The target was a DUF2383 domain-containing protein from Planctomycetota: MAAKQAVQEHEAHVGETKAIANHDHDLVHELSKRIDGVWRYDQYLANAKGHDEVRDLWQELKRQDQANVDRLKDLIRKEIQAGCF

The starting binder was a nanobody, numbered sequentially along its chain: EVQLQESGGGLVQAGGSLRLSCAASGSSIDDYLVGWYRQAPGKQREVVAVILRGVPLYYVDSVKGRFTISRDNAKNTVYLQMNSLKPEDTAVYYCNVRDVYNWDESEWGKGTLVTVSS

A model of the two together, with the target as the first chain:
């Protein structure tokens, strides 16, 4: 029972770079993109001085991506705790 | 090709502090997932802290509030500030970098020994 469950966790996550699950790569890749985006929206806001509707869009997208970053961080922390990387 | 050099390990008494450095050469690690890992004798290597793009993502529970991972992009270096050290922190500490865009590529440093005396 416990040994079978531990074997499954071990095989899925530990020690195999080529066996790192695609979902772990996808999560980290998306987090990297969303972090970059949050910083980029600050530049977009600075560039859009005097363009209120454009600035409103950038502020909204930044808020959405900050929320996405928070959710991605939570899921990635769980993968790290599980030994996936 | 990224090459890693850890430094900053040594002998320190409990309650003391050390700062580990992982200096990367060969290419920028700006787009790399960087982690500090440790391995005590007879134990499995465990993740200590992970950082991506200057954002700390993870600390193992036993080091939360005591250790801080950070990055200096100008020096292509990741740090682990270790405060309030305990004998249980004694281990060889390794850094690992993994390219976010070329996920199959990762590199390990050779490790730096940290010994915390009681």
């Amino acid at each position: 029972m416990a040994a079978k469950q531990a074997v499954q966790e071990h095989e899925a996550h530990v020690g195999e770079t080529k066996a790192i699950a695609n979902h772990d790569h996808d999560l980290v890749h998306e987090l990297s993109k969303r972090i970059d985006g949050v910083w980029r929206y600050d530049q977009y806001l600075a560039n859009a001085k005097g363009h209120d509707e454009v600035r409103d869009l950038w502020q909204e997208l930044k808020r959405q991506d900050q929320a996405n970053v928070d959710r991605l961080k939570d899921l990635i922390r769980k993968e790290i705790q599980a030994g996936c990387f | 090709e990224v090459q890693l050099q850890e430094s900053g390990g040594g002998l320190v008494q409990a309650g003391g502090s050390l700062r580990l450095s992982c200096a990367a050469s060969g290419s920028s690690i700006d787009d790399y997932l960087v982690g500090w890992y440790r391995q005590a004798p007879g134990k499995q290597r465990e993740v200590v802290a992970v950082i991506l793009r200057g954002v700390p993502l993870y600390y193992v529970d036993s080091v939360k509030g005591r250790f801080t991972i950070s990055r200096d992009n100008a020096k292509n270096t990741v740090y682990l500030q270790m405060n309030s050290l305990k004998p249980e922190d004694t281990a060889v500490y390794y850094c690992n970098v993994r390219d976010v865009y070329n996920w199959d590529e990762s590199e390990w440093g050779k490790g730096t020994l940290v010994t915390v005396s009681s």

All structures and outcomes below were computed, and none was measured in an assay.

The first step introduced L52W/S106I into the binder. In CDR2, L52 lay against target L31 and S32, while S106 in CDR3 had no consistent contact. The predicted complex was likely looser than with the starting design, which remained the baseline. The variant could not be placed reliably, and tryptophan may have been too bulky at position 52.

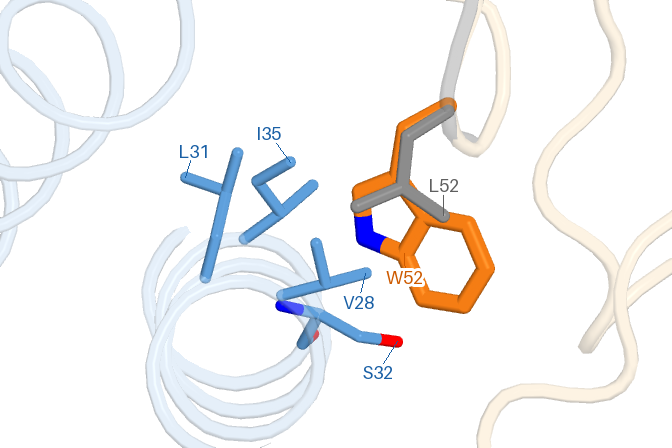
L52W is overlaid on the earlier pose near target V28, L31, S32 and I35, with the old side chain gray, the new one orange and target residues blue. Each close-up shows one of several predicted models, with close polar atoms joined by dashes; a bond that most other predictions lack is treated as absent in the text.

R53Y/L57Y changed two CDR2 residues: R53 touched target S32 and I35, and L57 touched target L31. As modelled, the pair probably impaired binding severely and was dropped. No dependable binding geometry emerged; one or both rings may have crowded the helical surface.

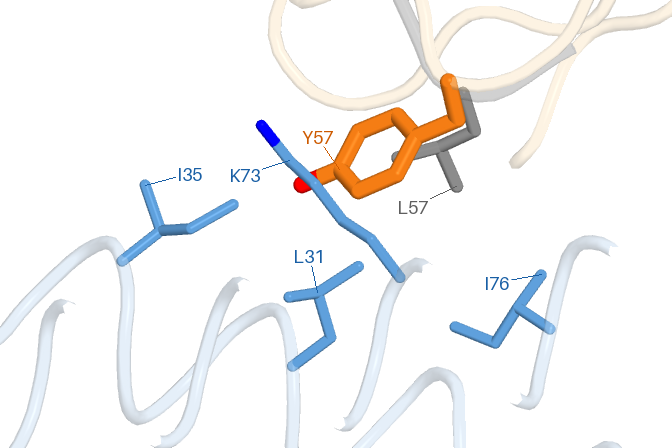
L57Y is shown with target L31, I35, K73 and I76.

L52H/D104S replaced the leucine beside target L31 and S32, and a CDR3 aspartate without a stable partner. In their presence, predicted binding appeared unaffected, and the baseline stood. H52 hydrogen-bonded to target S32, perhaps offsetting its lost contact with L31, while binder R53 exchanged packing against target S32 for D36.

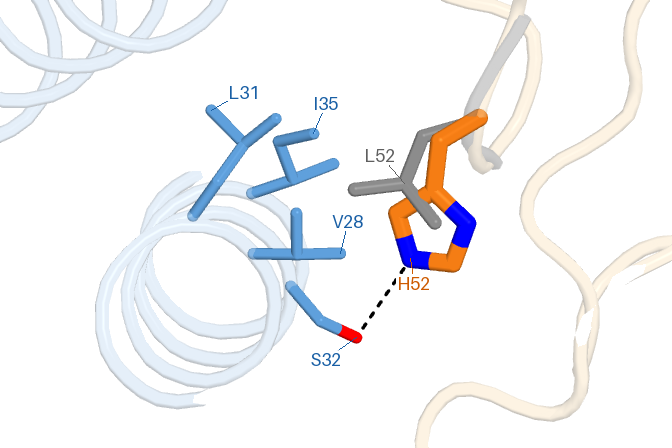
L52H is shown with target V28, L31, S32 and I35.

Y58F/S106G altered CDR2 Y58, which rested on target R77, I80 and Q81, and the unengaged S106. Predicted affinity was retained, and the baseline was unchanged. F58 kept target I80 and Q81 but lost R77, and binder L57 reached target K73. The tyrosine hydroxyl therefore seemed dispensable.

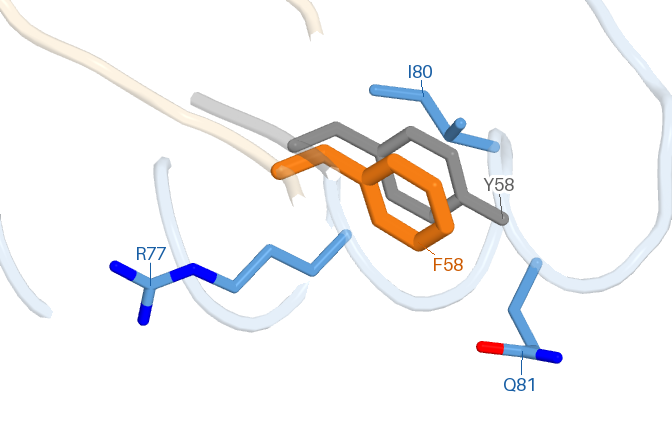
Y58F is shown with target R77, I80 and Q81.

V55P/L57N replaced CDR2 V55, adjoining target I35 and K73, and L57, adjoining target L31. For predicted binding, this step was strongly detrimental and was discarded. Its contacts were uncertain, but proline may have distorted the loop, or asparagine may have been too polar for this patch.

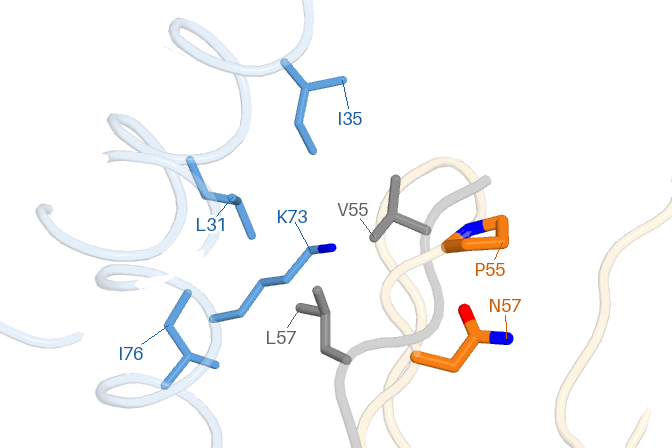
V55P and L57N are shown with target L31, I35, K73 and I76.

R53K/Y101E exchanged the arginine on target S32 and I35 and a CDR3 tyrosine on target H29. The variant was predicted to gain affinity and became the baseline. K53 kept the contact with target I35, hydrogen-bonded to S32 and formed a salt bridge with D36. E101 hydrogen-bonded to target H29 and formed a salt bridge with K33. Complementary charges plausibly explained the gain, although neither edit was tested alone.

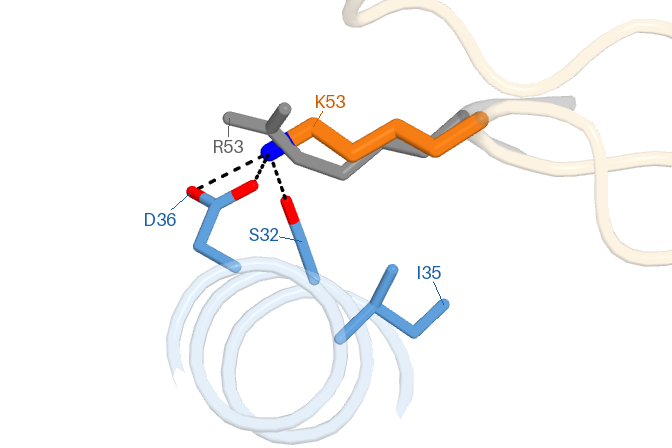
R53K is shown with target S32, I35 and D36.

L57Q/Y58N changed the leucine now touching target L31 and K73 and the tyrosine on target R77, I80 and Q81. The modelled complex was likely much looser than the baseline's, and the edits were rejected. Although the binding mode was unresolved, polar amides would be expected to cover nonpolar side chains poorly.

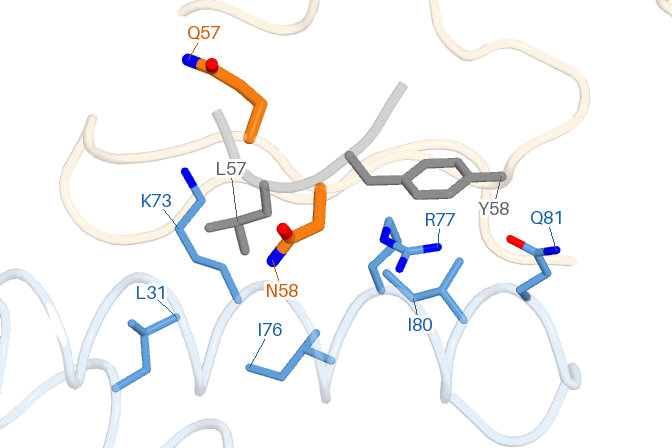
L57Q and Y58N are shown with target L31, K73, R77, I80 and Q81.

L33A/Y58S shortened CDR1 L33, which met target F85, and the tyrosine over target I80. By prediction, this probably weakened binding greatly, so the baseline was kept. No reliable structure resulted, but either truncation could have removed hydrophobic packing.

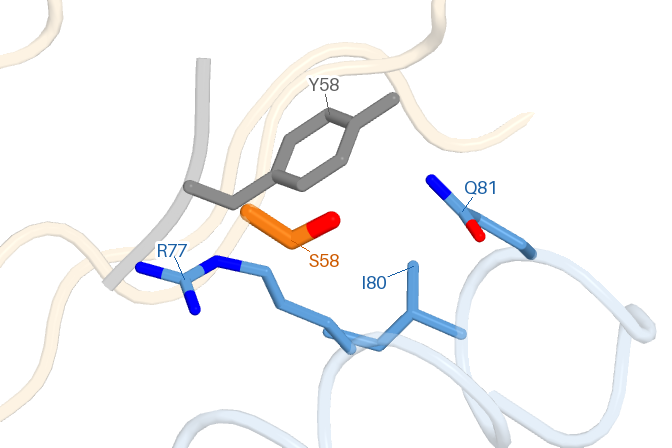
Y58S is shown with target R77, I80 and Q81.

L52I/Y58D revisited the leucine on target L31 and S32 and the tyrosine on target R77, I80 and Q81. With these edits, computed binding appeared diminished, and neither was kept. I52 only grazed the target, and D58 retained target R77 alone. Binder Y37 gained target F85, while binder L57 lost target K73. Poorer packing at either edited site was a plausible cause.

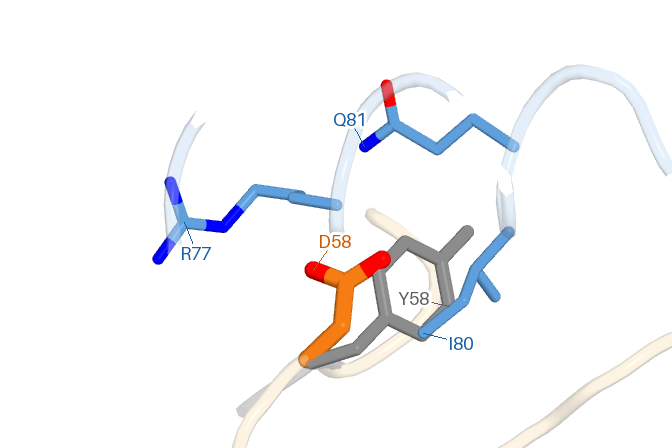
Y58D is shown with target R77, I80 and Q81.

L52W/D104L enlarged the residue beside target L31 and S32 and replaced an aspartate that brushed target T17. Predicted affinity fell far below the baseline's, and the pair was dropped. The interface could not be defined. Both variants containing W52 had fared poorly, suggesting limited room there without isolating the cause.

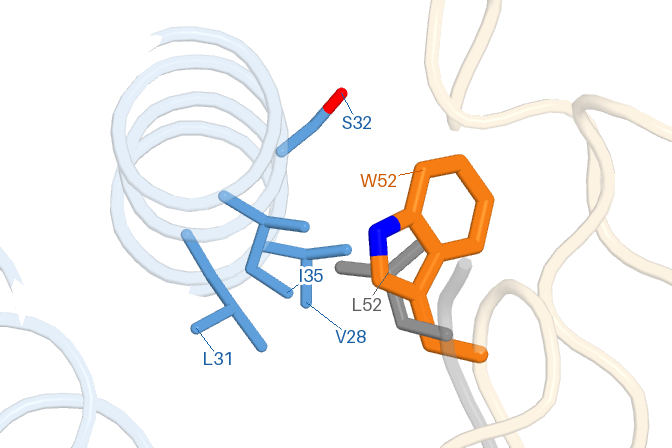
L52W is shown with target V28, L31, S32 and I35.

N102D/E105Y changed two CDR3 residues lacking persistent target contacts. For predicted binding, the step was neutral and was not carried forward. Neither new side chain engaged the target, consistent with that result.

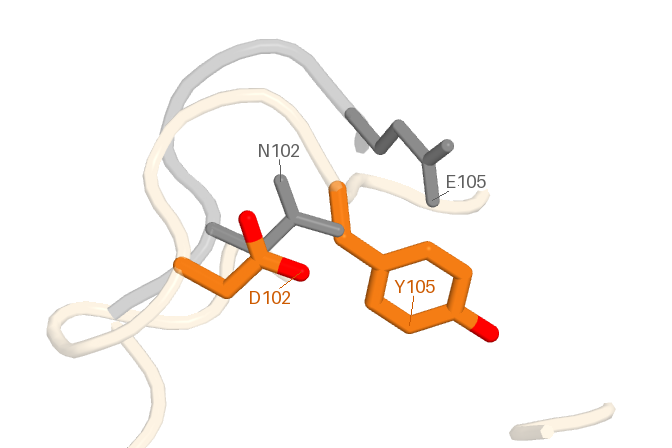
N102D and E105Y are shown, with no target residue near enough to draw.

K53F/D104Y replaced the lysine bonded to target S32 and D36 and the aspartate near target T17. The variant was expected to lose affinity and was set aside. Its placement was uncertain, but phenylalanine could supply neither the side-chain hydrogen bond nor the salt bridge, which may have contributed.

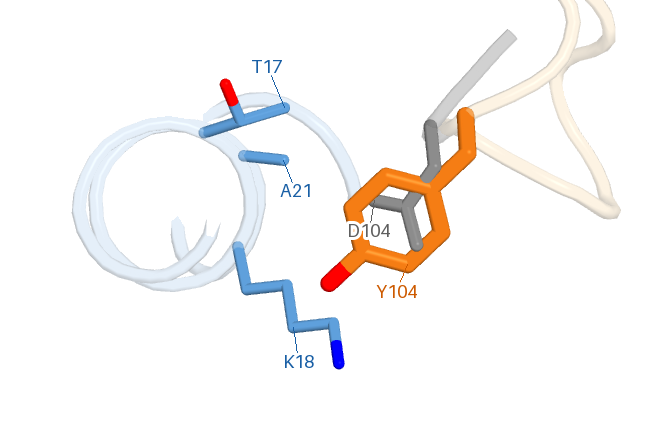
D104Y is overlaid on the earlier pose near target T17, K18 and A21.

L57Q/Y58V again changed the pair spanning target L31, K73, R77, I80 and Q81. The computed complex was likely far looser, leaving the baseline in place. New contacts could not be assigned. Alongside Q57, a small hydrophobic residue at position 58 was apparently insufficient.

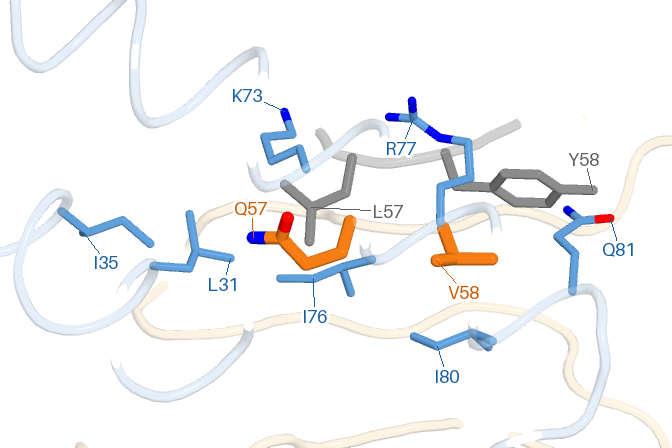
L57Q and Y58V are shown with target L31, K73, R77, I80 and Q81.

L57M/E101W replaced the leucine on target L31 and K73 and the glutamate bonded to target H29 and K33. In the prediction, this probably impaired binding, and it was not adopted. M57 kept the leucine's partners, adding target I76 and a backbone hydrogen bond to R77. W101 merely rested against target H29, so the lost polar bonds may have outweighed the added contacts.

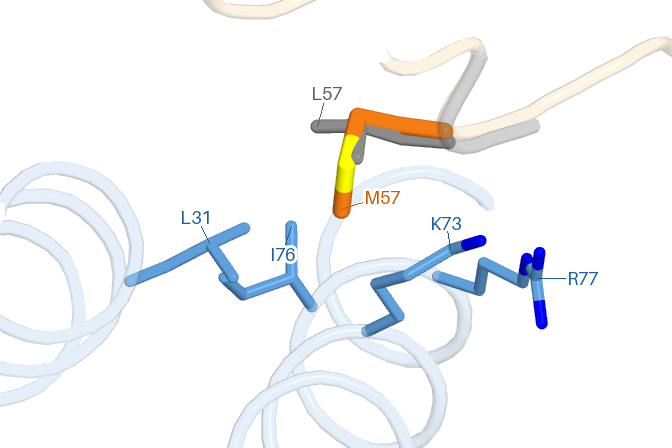
L57M is shown with target L31, K73, I76 and R77.

V100T/W103N altered CDR3. V100 touched target V28 and H29 and made a backbone hydrogen bond to H25; W103 covered target D24, H25, V28 and F85. In the presence of these edits, predicted binding appeared enhanced, and the variant became the baseline. T100 contacted target V28 and S32, with its backbone bond now to H29. N103 lay against target A19, I20 and H25 and hydrogen-bonded to the I20 backbone. Binder R98 also bonded to the backbone of target K18, although binder Y58 lost target R77. Together, the edits may have let CDR3 fit the target loop more closely.

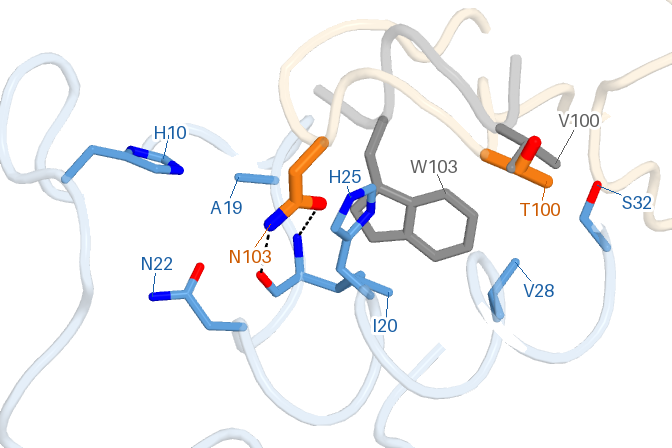
V100T and W103N are shown with target A19, I20, H25, V28 and S32.

K53R/N103W restored two starting residues, replacing the lysine on target S32, I35 and D36 and the asparagine on target A19, I20 and H25. Predicted affinity was sharply diminished, and the baseline held. R53 kept the salt bridge to target D36 but not the hydrogen bonds to S32. W103 regained target V28 and F85 but lacked the bond to I20, and binder R98 and S106 lost their bonds to the target K18 backbone. Extra packing apparently could not replace these hydrogen bonds.

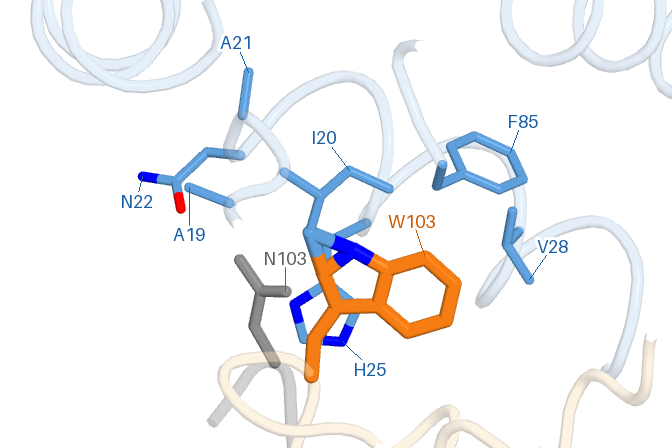
N103W is shown with target A19, I20, H25, V28 and F85.

I29L/R98K changed CDR1 I29, which had no regular partner, and CDR3 R98, which touched target I20 and bonded to the K18 backbone. For predicted binding, the step was beneficial and was adopted. L29 remained unengaged, whereas K98 settled against target A19, I20 and F85. The bonds to target K18 were lost, but binder N103 gained hydrogen bonds to target N22 and the A19 backbone, and binder D99 gained a backbone bond to target H25. The slimmer lysine may have allowed CDR3 to reseat, although its effect was not isolated.

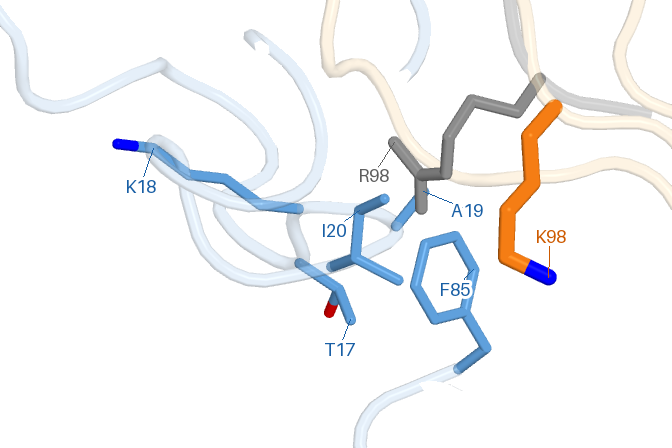
R98K is shown with target T17, K18, A19, I20 and F85.

The best design carried I29L/R53K/R98K/V100T/Y101E/W103N and was predicted to bind far better than the start, with a confidently modelled interface: EVQLQESGGGLVQAGGSLRLSCAASGSSLDDYLVGWYRQAPGKQREVVAVILKGVPLYYVDSVKGRFTISRDNAKNTVYLQMNSLKPEDTAVYYCNVKDTENNDESEWGKGTLVTVSS

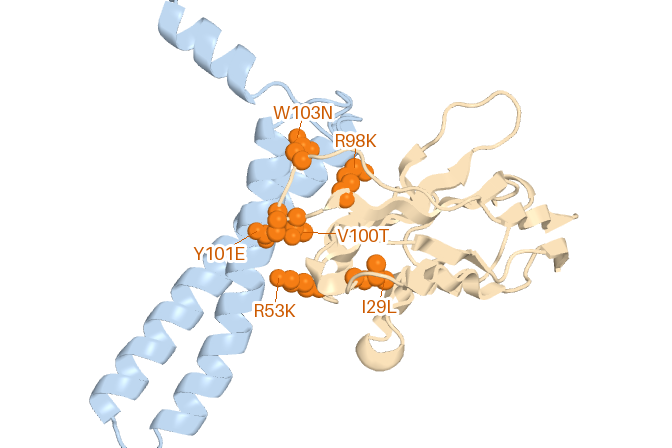
The final complex is shown with the target pale blue, the binder pale orange and the changed side chains as orange spheres.

Overall, the predictions favored a binder with hydrophobic side chains over target L31, I35, I80 and F85. Binder L33, V47, V50, L52, V55 and L57 supplied these, along with an aromatic ring, tyrosine or phenylalanine, at position 58. Beside this patch they favored complementary charges, with binder K53 facing target S32 and D36 and binder E101 facing target K33. In CDR3, they favored K98 and the small polar residues T100 and N103, fitted against target loop residues 18–21 and the adjoining helix. Because edits came in pairs, individual liabilities remained inferences. The predictions argued against tryptophan at binder positions 52, 101 and 103, aromatic residues at 53, tyrosine or amides at 57, and loss of the ring at 58.